Student: Which surface of the target does the binder cover?

Tutor: A helical face of a fungal N-terminal domain-containing protein from Eurotiales, where nonpolar side chains lie among acidic and basic ones.

Student: Here is the target, possibly one domain of the full protein: MDPVSAFGLVSGAFQIAQIALQTAQGLTTLRGKFENADLTIWSLIGEVRTIRSALIQLGDWAQFNANGSQPVFNDHDEGLNVALEGCSVIMDVLSREVASLVQGTEEGTVVGFRVRARAVWNEGIMKDHQDRLHAQVLALQLLLQACQW

And here is the starting minibinder, 63 residues long: SRHLKAILLELARVYRSFARSNLESYRRRVSRGFNDDDTEFRREEADRFAKAAKRARDLAASL

Backbone model:
């Protein structure tokens, strides 16, 4: 793995991990504004924290390989890049939706916020986010395990 | 590398599913008359997932 490829993985993984942190904070804010706990919000917070942990592990692994002389197969580097692109897309979608909802709690009426939040949950949009995150976390964790052999 | 190939094939399947979901969301927004940044974002994300699915499948095939 060349130094430029390692730098891209490190910076990309930590950048997405920061987006995940901000998204988890936004989801926590939204959870605090509902009268009853929504199992989907609880699950989303858990999955976002899990993908953040996996991305930190990826960044640490890439930094270790950039500092060491251990050979890394090109197939693993490319697989991790594919997984990182998927994480980026998934987090771009989720973070945008969460940020929009958080902004609505600060600028809109209580009625306007509840209508928008109910539409999102009623249409299964947040469940789709949960399913995407879950699948991506499992794939990333398996790829990281494969890279350590 | 059998484990890596299997993981990449599963990732390709997942990304194709995500691309379809985003494209359906785009189509629903268009049918409701939306033509805003959120609508275009759904189309762009569908394209990104489709490209990622192709990359995963091509890499798996090379193993």
């Amino acid at each position: 793995m060349d130094p430029v490829s390692a730098f891209g993985l490190v910076s990309g993984a930590f950048q997405i991990a920061q987006i995940a942190l901000q998204t988890a904070q936004g989801l926590t804010t939204l959870r605090g504004k509902f009268e009853n706990a929504d199992l989907t919000i609880w699950s989303l917070i858990g999955e976002v924290r899990t993908i953040r942990s996996a991305l930190i592990q990826l960044g640490d692994w890439a930094q270790f390989n950039a500092n060491g002389s251990q050979p890394v197969f090109n197939d693993h580097d490319e697989g991790l890049n594919v997984a990182l692109e998927g994480c980026s897309v998934i987090m771009d979608v989720l973070s945008r939706e969460v940020a929009s909802l958080v902004q609505g709690t600060e600028e809109g009426t209580v009625v306007g916020f509840r209508v928008r939040a109910r539409a999102v949950w009623n249409e299964g949009i947040m469940k789709d986010h949960q399913d995407r995150l879950h699948a991506q976390v499992l794939a990333l964790q398996l790829l990281l395990q494969a890279c350590q052999w | 590398s059998r484990h890596l190939k299997a993981i990449l094939l599963e990732l390709a399947r997942v990304y194709r599913s995500f691309a379809r979901s985003n494209l359906e969301s785009y189509r629903r927004r268009v049918s409701r008359g939306f033509n805003d940044d959120d609508t275009e974002f759904r189309r762009e994300e569908a394209d990104r997932f489709a490209k990622a699915a192709k990359r995963a499948r091509d890499l798996a095939a090379s193993l």

How should I read the results?

Tutor: Every structure and outcome reflects a model's prediction of the interface, not a laboratory measurement. Each round mutates the current lead, meaning the best design so far.

Student: Round 1 makes I7W in the binder's first helix and F41L in its second. What happens?

Tutor: Predicted binding is reduced. Position 7 gains a bulky ring and position 41 loses one, but neither this design nor the start can be placed reliably on the target, so contacts offer no explanation.

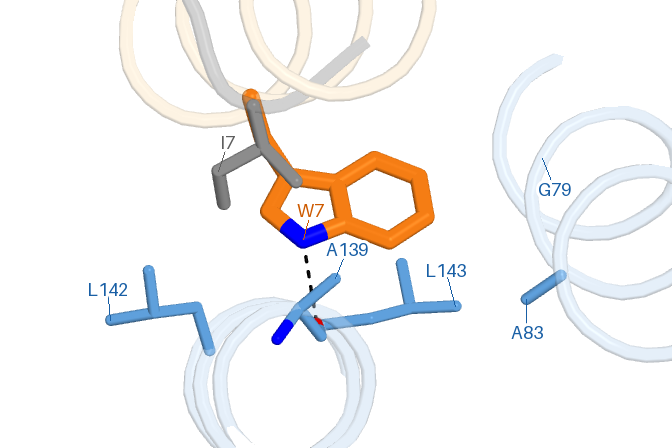
I7W near target Ala139, Leu142 and Leu143, with the old side chain gray, the new one orange and target residues blue. These views use one predicted model apiece and draw its polar contacts as dashes; a bond that most other predictions lack is treated as absent in the text.

Student: Round 2 tries I7N with F18W, both in the first helix?

Tutor: This is expected to be a weaker binder than the start. One side chain turns polar and the other grows. The binding arrangement is still uncertain, and neither mutation can be singled out.

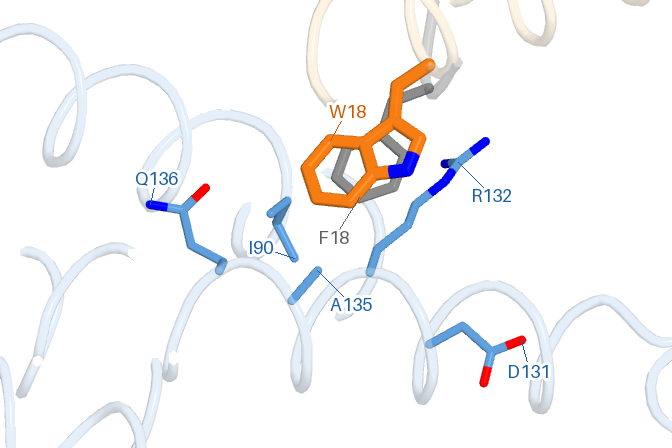
F18W with target Ile90, Arg132 and Gln136.

Student: What about L11M alone, on that same helix, in round 3?

Tutor: Predicted binding is essentially unchanged. Methionine is nonpolar like leucine, though more flexible, and no dependable arrangement emerges. The start remains the current lead.

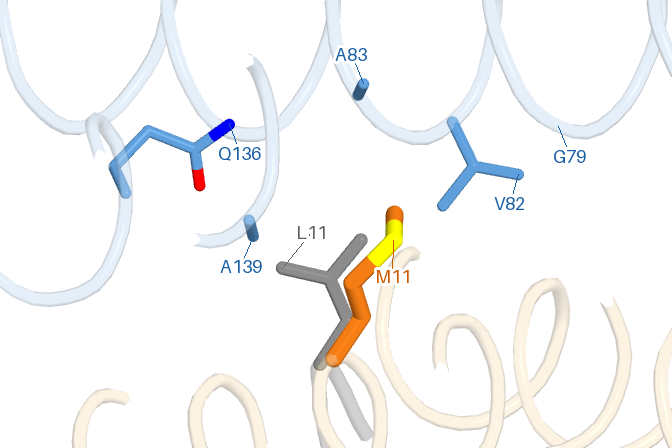
L11M with target Val82, Ala83 and Ala139.

Student: And Y15H with S21D in round 4?

Tutor: The modelled interaction gets weaker. The first helix receives a smaller ring and a negative charge, but without a trustworthy placement the cause stays open.

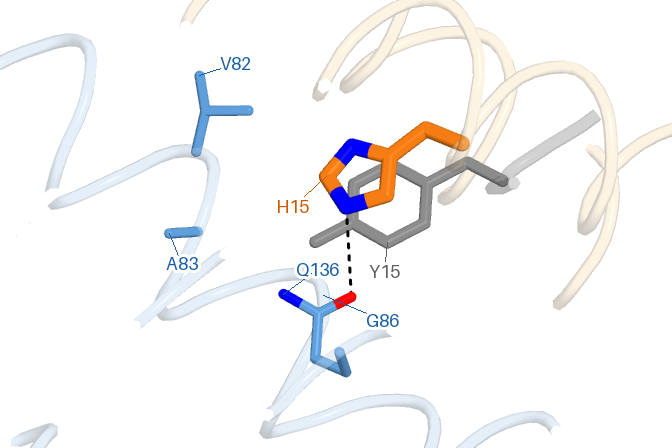
Y15H beside target Gly86 and Gln136.

Student: Round 5 makes L4A, near the binder's N-terminus. How does it fare?

Tutor: It is expected to reduce affinity. Alanine offers less nonpolar surface, which might matter, although there are no reliable contacts to confirm that.

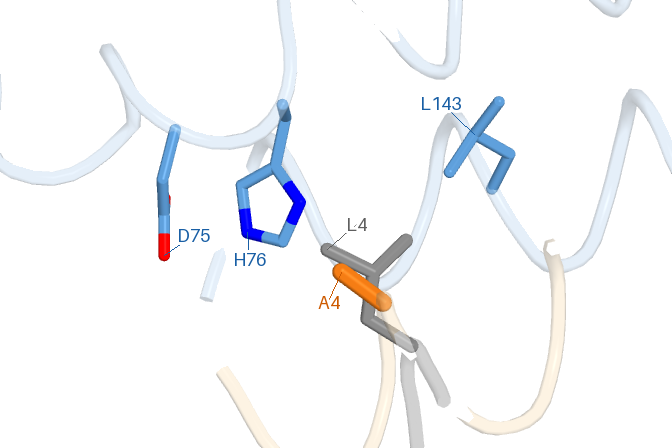
L4A with target Asp75, His76 and Leu143.

Student: Round 6 combines L11M with E45A in the second helix. What follows?

Tutor: Predicted binding is far stronger, and this becomes the current lead. The binder now has a defined placement. Its Met11 nestles against target Val82, Ala83, Ala139 and Leu143, while its Ala45 just grazes target Val89 and Val93.

Since L11M alone made little difference, E45A matters here, either by itself or together with Met11. A plausible reason is that glutamate's charge, which prefers water, sat poorly beside those valines.

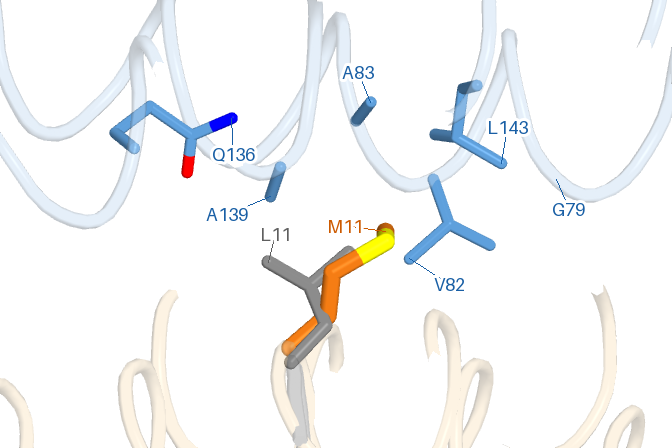
L11M among target Val82, Ala83, Ala139 and Leu143.

Student: What do K51S and R57A, in the second helix, do in round 7?

Tutor: They are expected to enhance affinity, and both are carried forward. Neither position contacts the target consistently, before or after, so contacts don't explain the gain. Removing positive charges might act indirectly, through the binder's own structure.

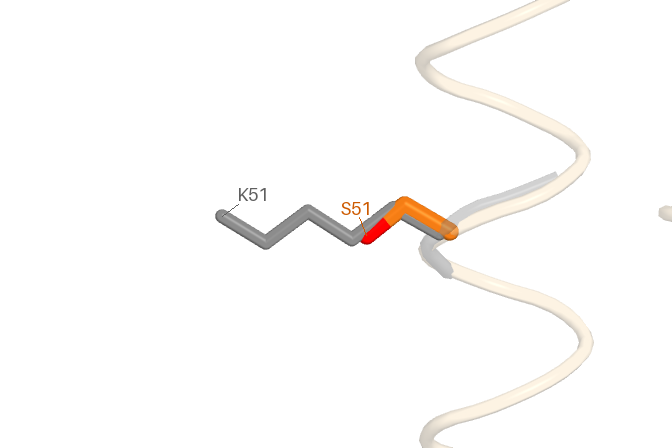
K51S, with no target residue near enough to be drawn.

Student: Round 8 changes both helices, with I7L and R48N?

Tutor: The modelled interaction gets much weaker, and the placement becomes uncertain again. In the current lead, binder Ile7 rests against target Leu142 and Leu143. Binder Arg48 forms salt bridges with target Glu85 and Asp92, hydrogen-bonds to Ser88 and lies along Val89.

Short, neutral asparagine cannot reproduce that network, making R48N the likelier culprit. Leucine's different branching could contribute too.

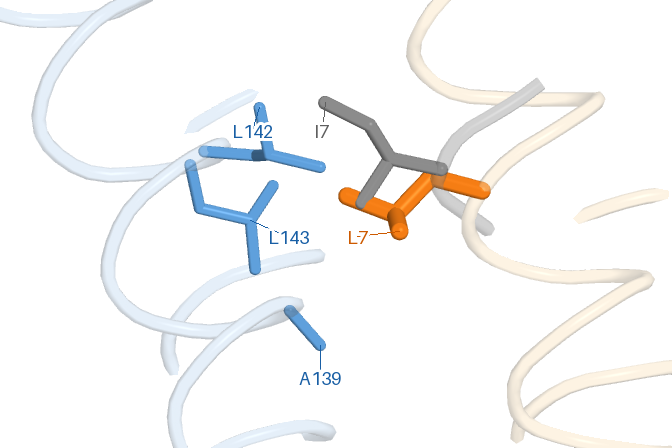
I7L with target Ala139, Leu142 and Leu143.

Student: How about round 9, with F41R and L59Y toward opposite ends of the second helix?

Tutor: Predicted binding is weaker. Binder Phe41 lay against target Asp92, Val93 and Arg96. Arg41 keeps only Arg96, bringing positive charges together, and binder Asp38 loses its salt bridge to that arginine. Binder Tyr59 retains leucine's contact with target Glu78 and also reaches Asp75, hydrogen-bonding to its backbone. Repulsion and lost packing at position 41 may outweigh those additions.

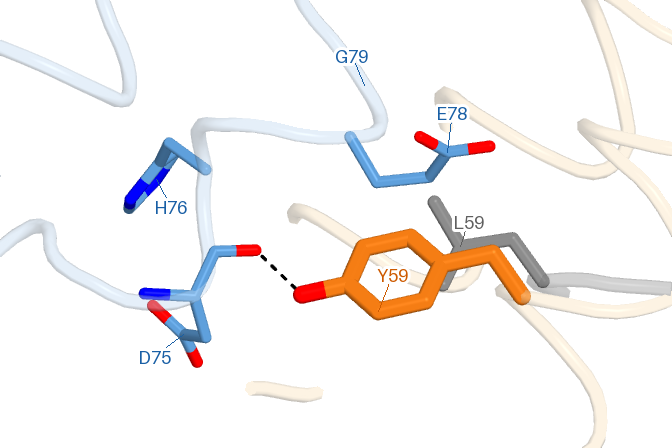
L59Y beside target Asp75 and Glu78.

Student: And F41D with F49L in round 10?

Tutor: Expected affinity stays about level, so neither is kept. Binder Asp41 gives up target Asp92 and Val93 but forms a salt bridge with Arg96, as binder Asp38 loses its own. Binder Leu49 still meets target Val89 but, unlike phenylalanine, misses Ile90.

Elsewhere, binder Phe18 gains contact with target Val93, and binder Ser21 loses a hydrogen bond to target Arg132. The gains and losses may roughly cancel.

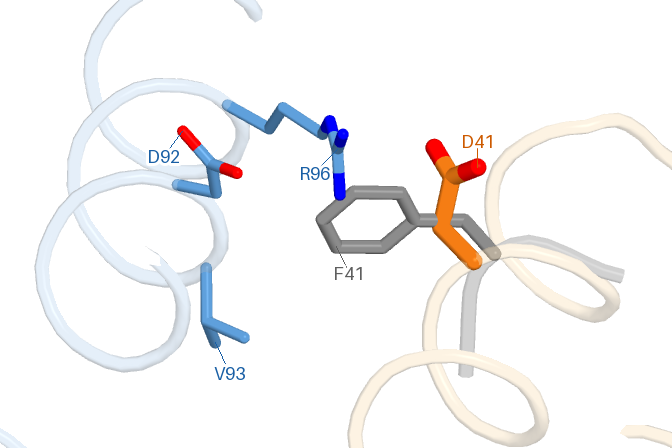
F41D with target Asp92, Val93 and Arg96.

Student: Round 11 adds a hydroxyl in the first helix with F18Y. What is the result?

Tutor: Predicted binding is improved, and Tyr18 joins the current lead. Either ring sits against target Ile90 and Arg132. Binder Val14 now meets that arginine too, while binder Ser21 loses its hydrogen bond to it.

This mutation stands alone and earns the credit, but the contacts don't settle why. Perhaps a ring with a polar tip suits a spot that is partly nonpolar and partly charged.

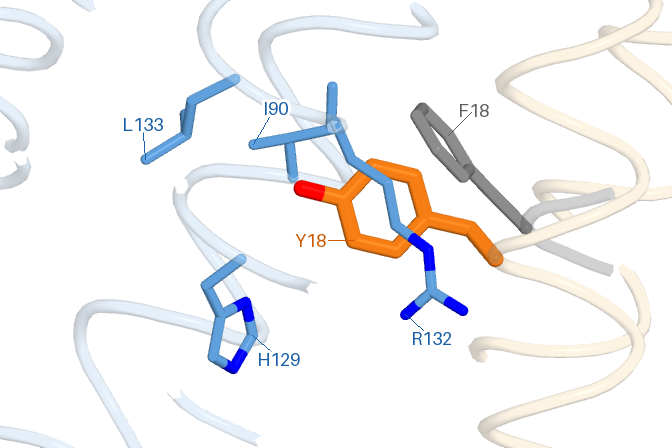
F18Y beside target Ile90 and Arg132.

Student: Round 12 puts D38H and R42L into the second helix?

Tutor: The modelled interaction is about as strong as before, and the current lead stands. Salt bridges from binder Asp38 to target Arg96 and from binder Arg42 to target Glu97 disappear. The histidine only skims Arg96, and the leucine finds no lasting partner.

Binder Asn22 gains a hydrogen bond to target Arg132, while binder Val14 and Ser17 lose their contacts there and binder Ile7 leaves target Ala139. Those salt bridges seem dispensable, possibly because water competes for the charges.

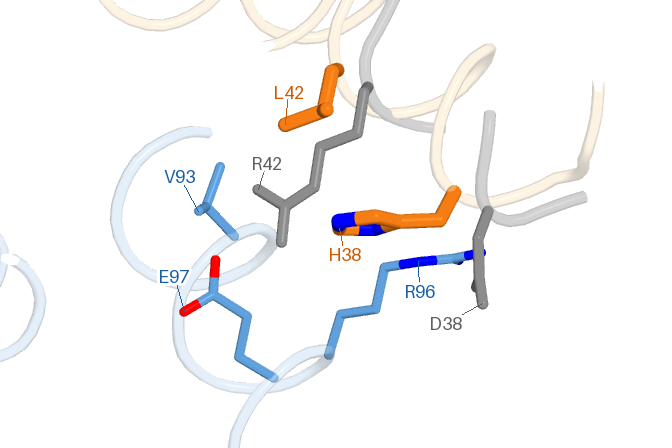
R42L and D38H with target Val93, Arg96 and Glu97.

Student: What does A45S do in round 13?

Tutor: It leaves predicted binding about the same, so alanine stays. Both side chains lightly brush target Val89 and Val93. A small polar group appears tolerable where the larger, charged glutamate seemed unfavorable.

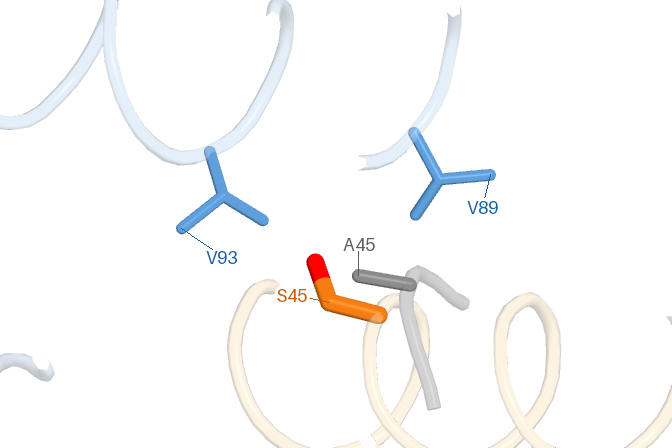
A45S near target Val89 and Val93.

Student: Round 14 pairs E10N with Y18R in the first helix. What then?

Tutor: The design is expected to be a weaker binder. Binder Asn10 loses glutamate's faint touch on target Ala135. Binder Arg18 still meets target Ile90 and Arg132, even hydrogen-bonding to the latter's backbone, but it places positive charge beside positive charge.

Binder Val14 and Ser17 also lose target Arg132, and binder Ile7 loses target Ala139. Those same losses were tolerated in round 12, so repulsion or the missing ring seems a likelier cause, though E10N cannot be excluded.

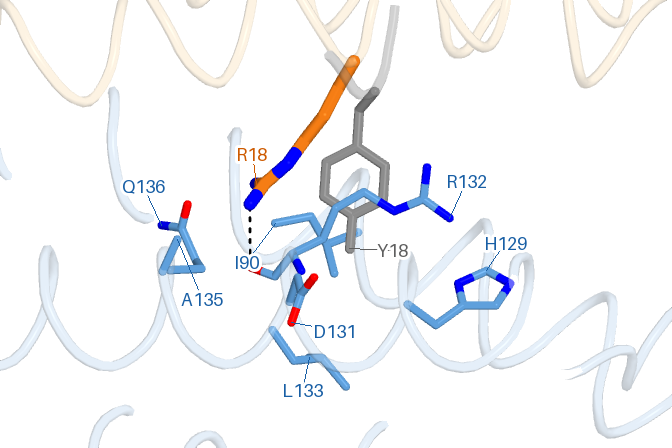
Y18R with target Ile90, Arg132 and Ala135.

Student: And E10D by itself in round 15?

Tutor: No real change in affinity is predicted, and Glu10 is retained. The shorter aspartate keeps the charge but loses the glancing contact with target Ala135, suggesting that this contact contributes little.

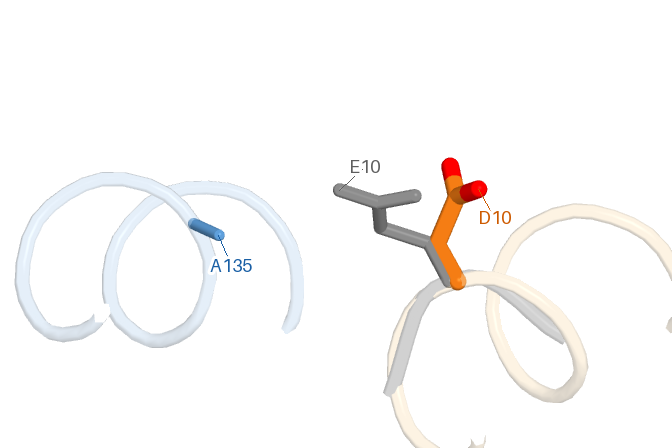
E10D near target Ala135.

Student: How does round 16 go, with D37Q and F41W in the second helix?

Tutor: Predicted binding is reduced. Binder Gln37, like the aspartate, scarcely reaches target Arg96. Binder Trp41 keeps target Val93 and Arg96 but loses Asp92. Asp41 also lost that contact without an overall penalty, so tryptophan's bulk, or the charge removed at position 37, may matter more.

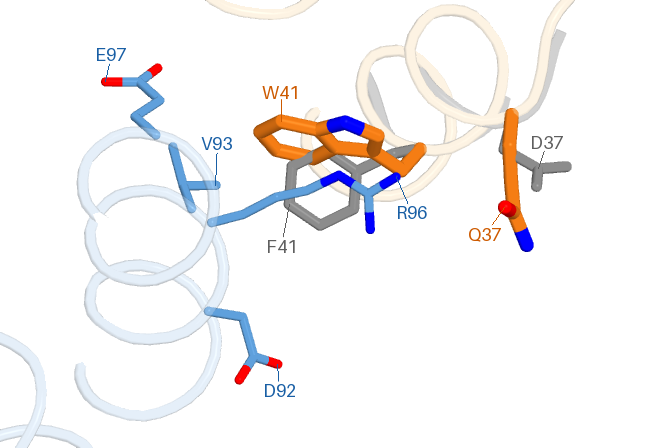
F41W and D37Q with target Asp92, Val93 and Arg96.

Student: Round 17 makes L63Y in the loop at the binder's C-terminus?

Tutor: The modelled interaction holds about steady, and the mutation isn't adopted. Leucine's packing against target Asp75 gives way to a hydrogen bond with that residue's backbone, apparently an even trade.

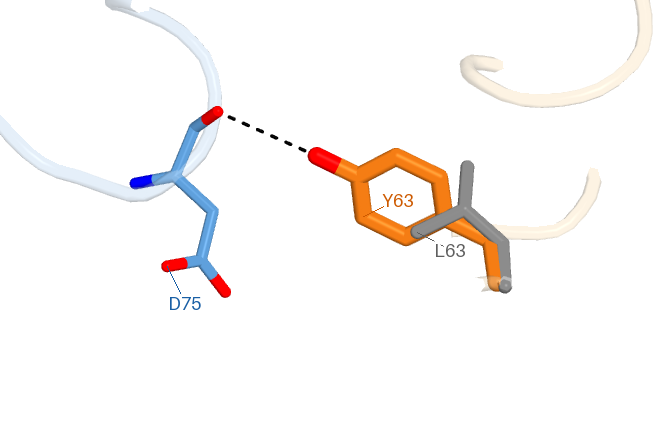
L63Y beside target Asp75.

Student: Which design comes out best overall?

Tutor: The one from round 11, carrying L11M, F18Y, E45A, K51S and R57A. Its interface is confidently modelled, and it is expected to be a far stronger binder than the start. Its sequence is: SRHLKAILLEMARVYRSYARSNLESYRRRVSRGFNDDDTEFRREAADRFASAAKRAADLAASL

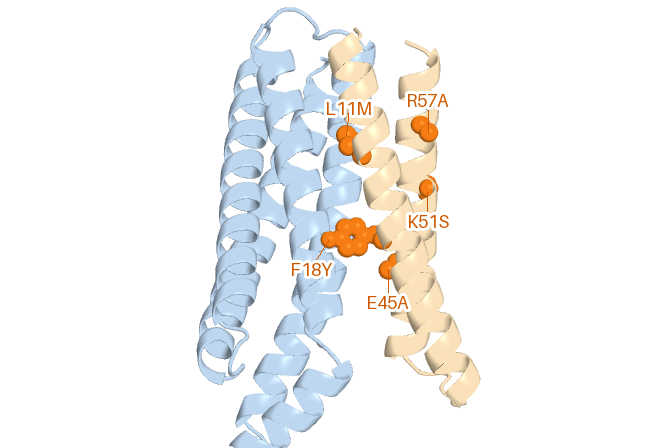
The whole final complex, with the target pale blue, the binder pale orange and side chains that differ from the start as orange spheres.

Student: So what does this target want from a binder?

Tutor: On the binder's first helix, the predictions favor nonpolar Ile7 and Met11 over the target patch of Val82, Ala83, Ala139, Leu142 and Leu143. They prefer tyrosine at binder position 18, against target Ile90 and Arg132, while binder Tyr15 hydrogen-bonds to target Gln136.

On the second helix, they favor the long, positive Arg48 bridging target Glu85 and Asp92, and a small, uncharged residue at position 45 beside target Val89 and Val93. Binder Phe41 and Phe49 cover those valines, although aspartate and leucine, respectively, are tolerated together. Binder Ser51 and Ala57 are favored as a pair despite lacking steady contacts, whereas the salt bridges from positions 38 and 42 look optional.

The predictions argue against glutamate at binder position 45 and against trimming Leu4 to alanine. More tentatively, since these mutations came in pairs, they discourage replacing Arg48, putting tryptophan at 7, 18 or 41, and placing arginine at 18 or 41, where it faces the target's own Arg132 or Arg96.